# Mutating a minibinder against chromate reductase

The target was bacterial chromate reductase.

Target sequence: MNAASDNNQDIKILAFAGSLRSGSYNKAILRAAKKLAPKSMNIHIFDLEGIPLYNADVEANGDPGRVMEFKEAIRRSDGLLIATPEYNHGVPAVTKNAIDWASRPAKNAPLNEKPVGILGASPGRTGSARGQSQLRQAFEFTNSYCMPQPEILVSLAHKKFDNDGALTDETTRKYLEKYLEALYDWINKFSDQ

Starting binder: STRYKDSSEEADKALRRRIYDYLKRKWDYLKSLDDDDDDKENGLRRFKRYAKAVYLFIFKIEPNEAFREQIKRFYEYVKNN

The two are predicted to dock like this:
């Protein structure tokens, strides 16, 4: 008897943090997500380093190499997982810049109809709440499918990761596990074509 | 501090309100477009796909029965219009 589950439900997730610095809590939470993800959920973390500021003159001369890699990684994925900090009550420039590139070209954008999960971590008390809200608004225009709930807003992140960047807070770990289960289900809502 | 399956009634109500308000706002916007606008047909197709996914997803994970029914009624209205 062949296995009844040969209908493979493995999903590919492209993940990125809206930060370039190596010590970012948003990079740390993505690494935790990758460790906690079920085997059916393959998370690839993409580093935004090397992606220049969006510039239509640059685009007109052909996408830079890192931009091409980024767009192709998004296209090959079944969904996105984005960990964003919050700077100045909003989405950071690095995060928004990645979205601006990935929304191009408008007629065949990698973000078009892409399922998206958003989370964030901050040493402050809001867990990047406003940064996440602004990022969600950008996805309203790119025709991406943001998961409506749950939300992950990791406040006081400096108390929840050790010096090696490993997640140590048990409550946050449990919520992240539940979040990943929800994200898996969300992405699969769009695979039944 | 981490808001998954938040047990605070006020936080839960705010999240539900945000979800429904987005759905209603997007629907109203799309319906307001001129019928000959190429973006209208594609936008409605994508929104109906999203609204279906939200309905099925919310019905699975949301404990509040009134909100589940609110989302169900919204999706059924969108589906038929």
């Amino acid at each position: 008897m062949n296995a009844a589950s040969d209908n493979n439900q493995d999903i590919k997730i492209l993940a990125f943090a809206g930060s370039l610095r190596s010590g970012s809590y948003n990079k740390a939470i993505l690494r935790a997500a990758k460790k906690l993800a079920p085997k059916s959920m393959n998370i690839h973390i993409f580093d935004l380093e090397g992606i220049p500021l969006y510039n239509a003159d640059v685009e007109a001369n052909g996408d830079p190499g890192r931009v091409m890699e980024f767009k192709e990684a998004i296209r090959r994925s079944d969904g996105l997982l984005i960990a964003t900090p919050e700077y100045n009550h909003g989405v950071p420039a690095v995060t928004k810049n990645a979205i601006d590139w990935a929304s191009r070209p408008a007629k065949n954008a990698p973000l078009n109809e892409k399922p998206v999960g958003i989370l964030g971590a901050s040493p402050g008390r809001t867990g990047s709440a406003r940064g996440q809200s602004q990022l969600r608004q950008a996805f309203e225009f790119t025709n991406s499918y943001c998961m409506p709930q749950p939300e992950i807003l990791v406040s006081l992140a400096h108390k929840k990761f050790d010096n090696d960047g490993a997640l140590t807070d048990e409550t946050t770990r449990k919520y992240l596990e539940k979040y990943l289960e929800a994200l898996y289900d969300w992405i699969n809502k769009f695979s039944d074509q | 501090s981490t808001r998954y399956k938040d047990s605070s009634e006020e936080a839960d109500k705010a999240l539900r309100r945000r979800i429904y308000d987005y759905l209603k706002r997007k629907w109203d916007y799309l319906k307001s477009l001129d019928d000959d606008d190429d973006d209208k047909e594609n936008g409605l197709r994508r929104f109906k796909r999203y609204a279906k996914a939200v309905y099925l997803f919310i019905f699975k994970i949301e404990p509040n029965e009134a909100f589940r029914e609110q989302i169900k009624r919204f999706y059924e209205y969108v589906k038929n219009n």

All structures and outcomes here came from computer predictions, and none was checked by experiment.

## R46I

With the binder mutation R46I, computed binding went up. The arginine, in helix 2, had rested against the target's E113 and N143. Isoleucine kept those neighbours and also reached Y145, so a branched hydrophobic side chain probably suited that aromatic ring better than a long charged one. This variant became the template, the best design so far and the basis for further mutations.

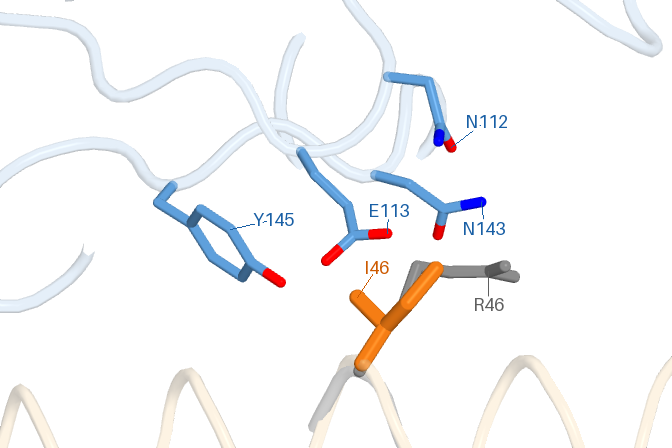
R46I, with the old side chain in gray, the new one in orange, and target residues N112, E113, N143 and Y145 in blue. Throughout, dashed lines are the polar contacts of just the one model drawn; the discussion ignores those that don't recur across predictions.

## Y4V

Y4V ranked about level with the template and was not kept. In the binder's N-terminal loop, tyrosine and valine both lay against the target's Y175, suggesting that a smaller hydrophobic group could serve in this arrangement.

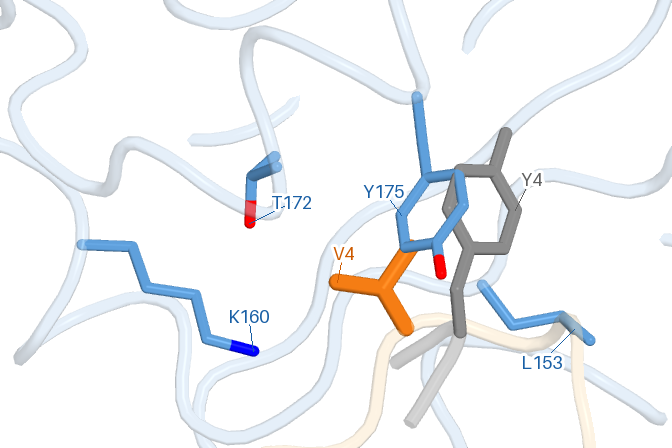
Y4V near target L153, K160, T172 and Y175, with the old binder overlaid on the new pose.

## F57H

F57H strengthened the modelled interaction and was carried forward. In helix 2, histidine preserved phenylalanine's contacts with target M147, P148 and W186, gave up A182 and K189, and added a hydrogen bond to the backbone of Q149. A ring with polar nitrogens plausibly suited this hydrophobic patch with accessible backbone at its edge.

Changes elsewhere may also have mattered. Binder R3 formed hydrogen bonds to the target backbone at T126 and L153, and binder Y4 met target Y179, while binder L15 and E62 let go of target Q149.

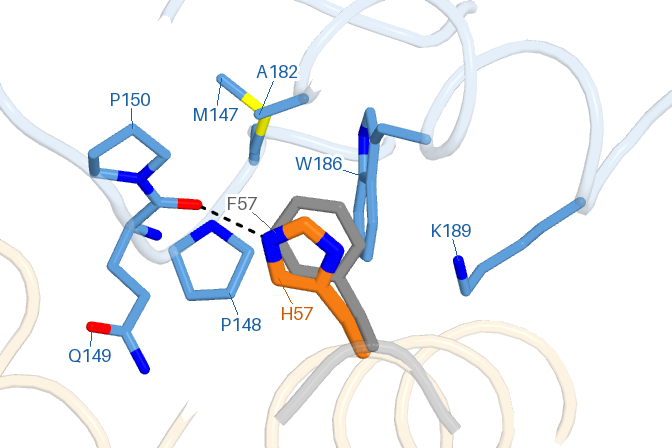
F57H among target M147, P148, Q149, P150, A182, W186 and K189.

## K5G

The K5G variant ranked higher and became the template. The loop lysine had touched target L153 and shared a backbone hydrogen bond with E151, whereas glycine only grazed L153 and Y175.

Nearby, binder S1 lost its bond to target S155. Binder T2 left target V154 and K160 for Q149 and P150, making its own backbone bond to E151. Glycine's flexibility may have let the loop settle more favorably along the target.

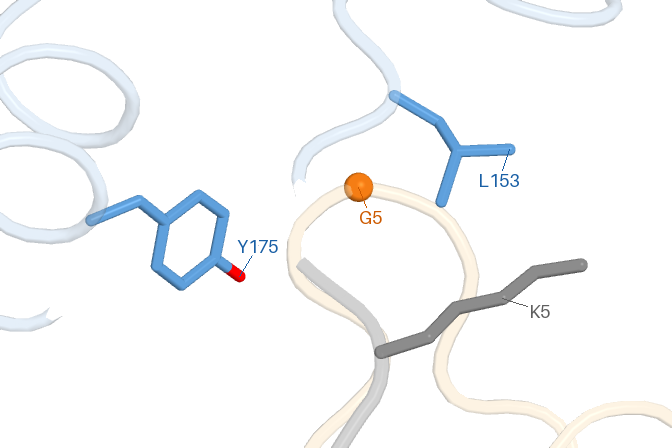
K5G beside target L153 and Y175, with the old binder superimposed on the new pose.

## I61V

Computed binding went down with I61V, so isoleucine stayed. Both residues touched target Q149 from the end of helix 2. Elsewhere, binder D39 gained a salt bridge to target K107, but binder T2 and H57 lost target P150 and A182, respectively. Removing a carbon may have loosened the fit, although the contacts at position 61 did not show it.

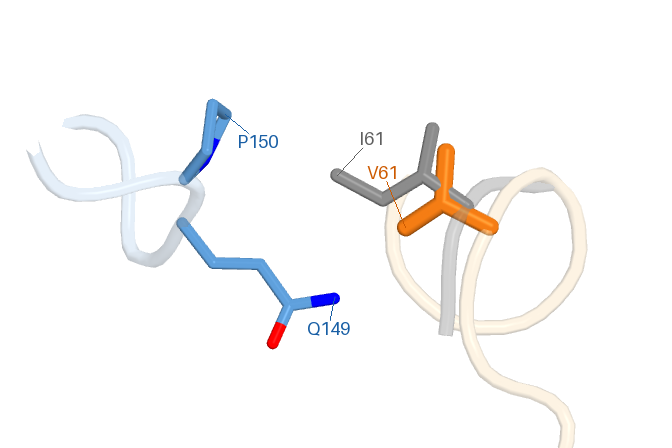
I61V next to target Q149 and P150.

## T2L

T2L left computed binding essentially unchanged and was set aside. Leucine in this loop position lost threonine's contact with target P150, but retained Q149 and the backbone hydrogen bond to E151. Such a bond needs no particular side chain, which could explain the tolerance.

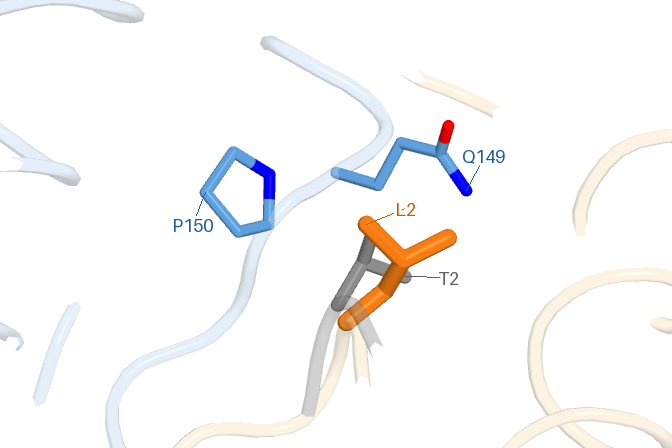
T2L alongside target Q149 and P150.

## A53I

The modelled interaction became far weaker with A53I, and the template kept alanine. This helix 2 residue sat against target W186, K189 and F190, as did its replacement. Binder H57 lost target A182, a contact present in the template, while binder Y4 gained target Y179. Most likely the larger, branched side chain crowded a closely fitted spot, and its lower preference for helices may have added to the cost.

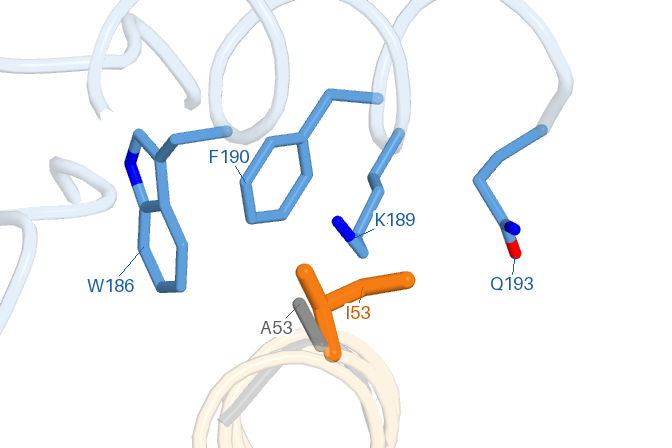
A53I facing target W186, K189, F190 and Q193.

## E62D

E62D made little difference to the ranking and was not adopted. In the loop after helix 2, the shorter acid still hydrogen-bonded to target Q149 and now also leaned against it, while binder T2 lost target P150. Either carboxylate seemed adequate for that glutamine.

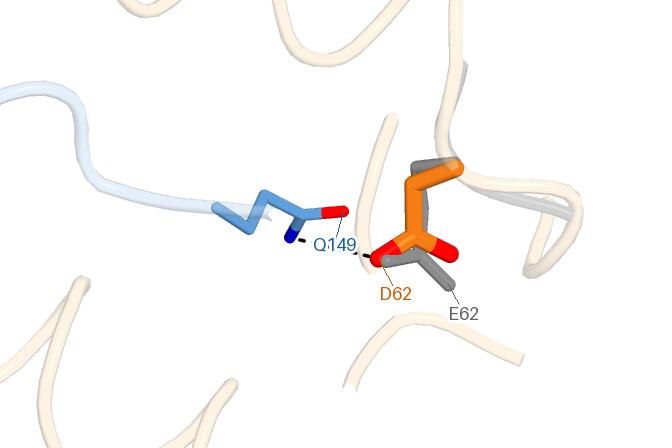
E62D with target Q149.

## I46V

With I46V, the modelled interaction held steady, and the template was unchanged. Valine reached the same target residues as isoleucine: E113, N143 and Y145. This supported the idea that branched hydrophobic character mattered more here than exact length.

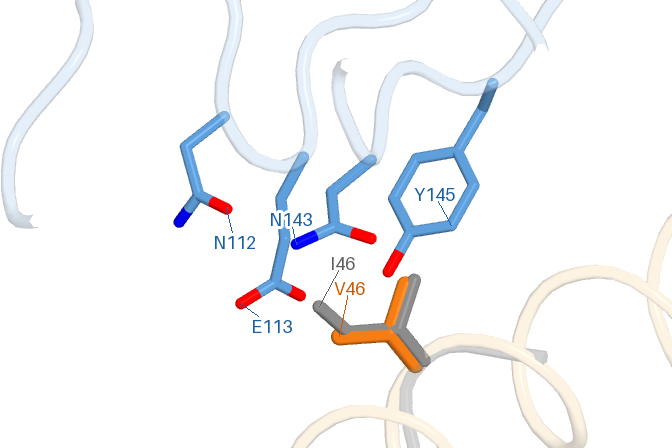
I46V against target N112, E113, N143 and Y145.

## L15V

The L15V variant ranked alongside the template without replacing it. Both side chains touched target E151 from helix 1, so leucine's extra reach appeared dispensable. In the loop, binder R3 and Y4 picked up contacts with target E151 and Y179, respectively, and binder T2 lost target P150.

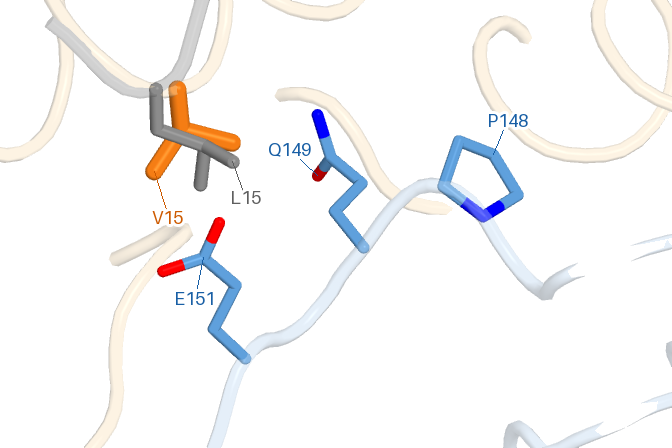
L15V near target P148, Q149 and E151.

## T2I

Computed binding hardly moved with T2I, and threonine remained. Like leucine, isoleucine gave up target P150 while holding Q149 and the backbone bond to E151. Extra hydrophobicity apparently offered no net benefit here.

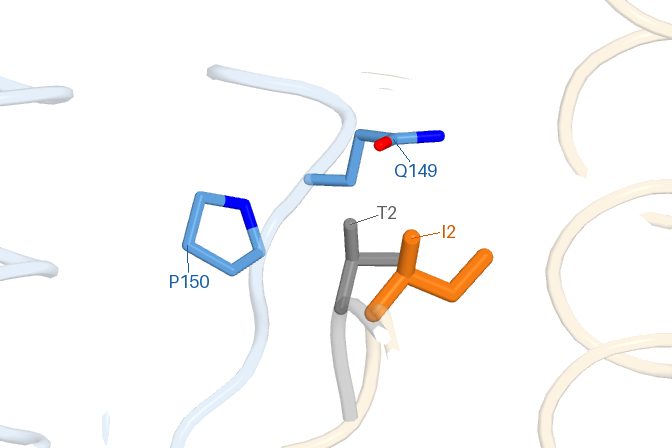
T2I beside target Q149 and P150.

## F67N

F67N ranked far lower and was discarded. The phenylalanine, in helix 3, had only brushed target Q149, and asparagine made no lasting target contact, so direct contacts hardly explained the drop.

The N-terminal loop also shifted. Binder T2 abandoned target Q149, P150 and E151 for V154 and K160, and binder S1 bonded to target S155 again. One possibility was that phenylalanine supported the binder's own core, and that a small polar replacement disturbed how the interface was presented.

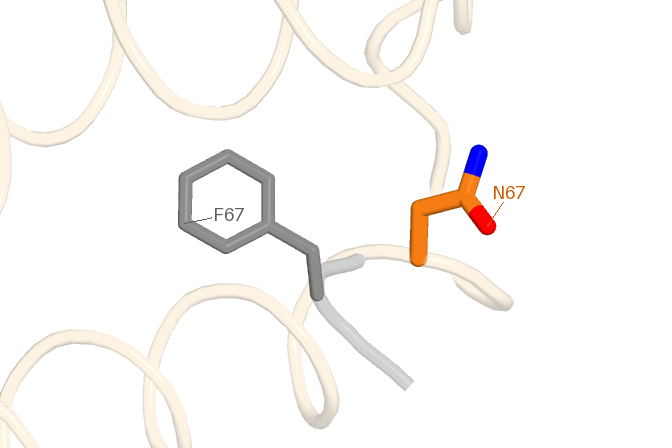
F67N, with the old binder overlaid on the new pose and no target residue near enough to draw.

## R25D

R25D had no appreciable effect on the modelled interaction and was not carried forward. The helix 1 arginine had formed a salt bridge with target E140, whereas aspartate found no stable partner on the target. Since even a charge reversal was tolerated, that bridge probably contributed little.

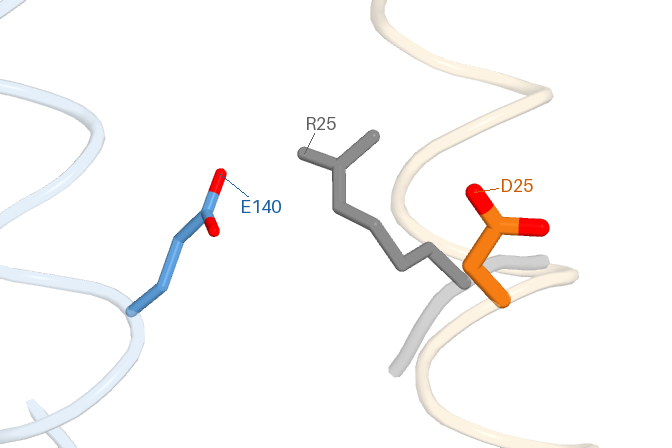
R25D and target E140.

## R49K

The ranking stayed about the same with R49K, so arginine was retained. From helix 2, lysine preserved the salt bridge to target E113 and the contacts with Y145 and F190, but lost the hydrogen bond to the F190 backbone. A positive charge on a long aliphatic stem seemed sufficient.

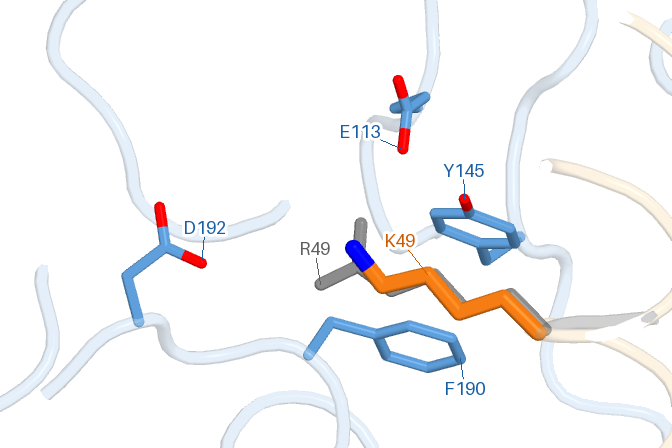
R49K among target E113, Y145, F190 and D192.

## T2K

T2K gave much the same computed binding, and the template stood. Lysine reproduced threonine's contacts with target Q149 and P150, along with the backbone bond to E151. Polar, hydrophobic and charged residues had all performed alike here, pointing to a role for the main chain.

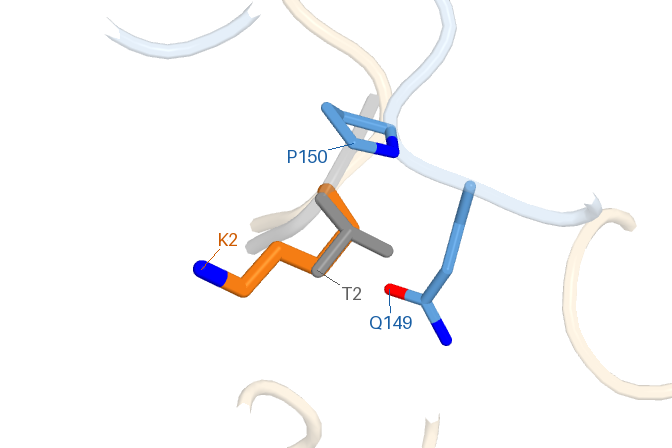
T2K next to target Q149 and P150.

## R46I, F57H and K5G together

The best design overall carried R46I, F57H and K5G. It ranked far higher than the starting binder, and its interface was predicted with confidence.

Final binder: STRYGDSSEEADKALRRRIYDYLKRKWDYLKSLDDDDDDKENGLRIFKRYAKAVYLHIFKIEPNEAFREQIKRFYEYVKNN

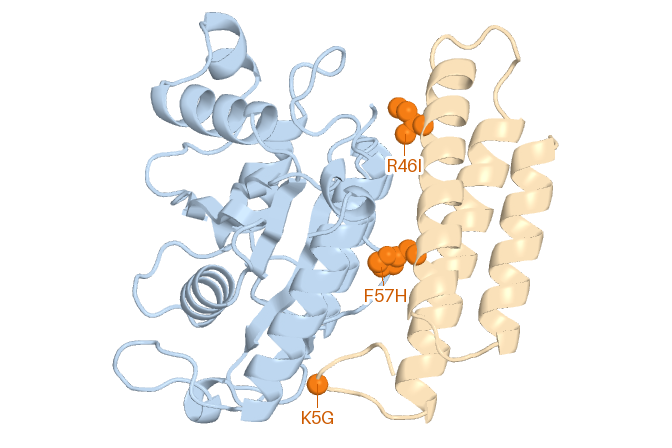
The whole final complex, with the target in pale blue, the binder in pale orange and side chains that differ from the start as orange spheres.

## What this target wanted from a binder

The predictions favored a helix fitted closely against the target's Y145–Q149 loop and the helical surface around W186 and F190. On the binder, that meant isoleucine or valine at 46, a small residue at 53, a ring able to hydrogen-bond at 57, and isoleucine over valine at 61. Either arginine or lysine served at 49, opposite target E113. Binder Y50 and V54 also sat in this patch but were never varied.

The models also preferred glycine at binder position 5, with the N-terminal loop pairing its backbone with target E151 and L153. The substitutions tried at binder positions 2, 4, 15, 25 and 62 mattered little. Above all, the predictions argued against branched bulk at 53 and against a small polar residue in place of binder F67, even though that ring scarcely reached the target.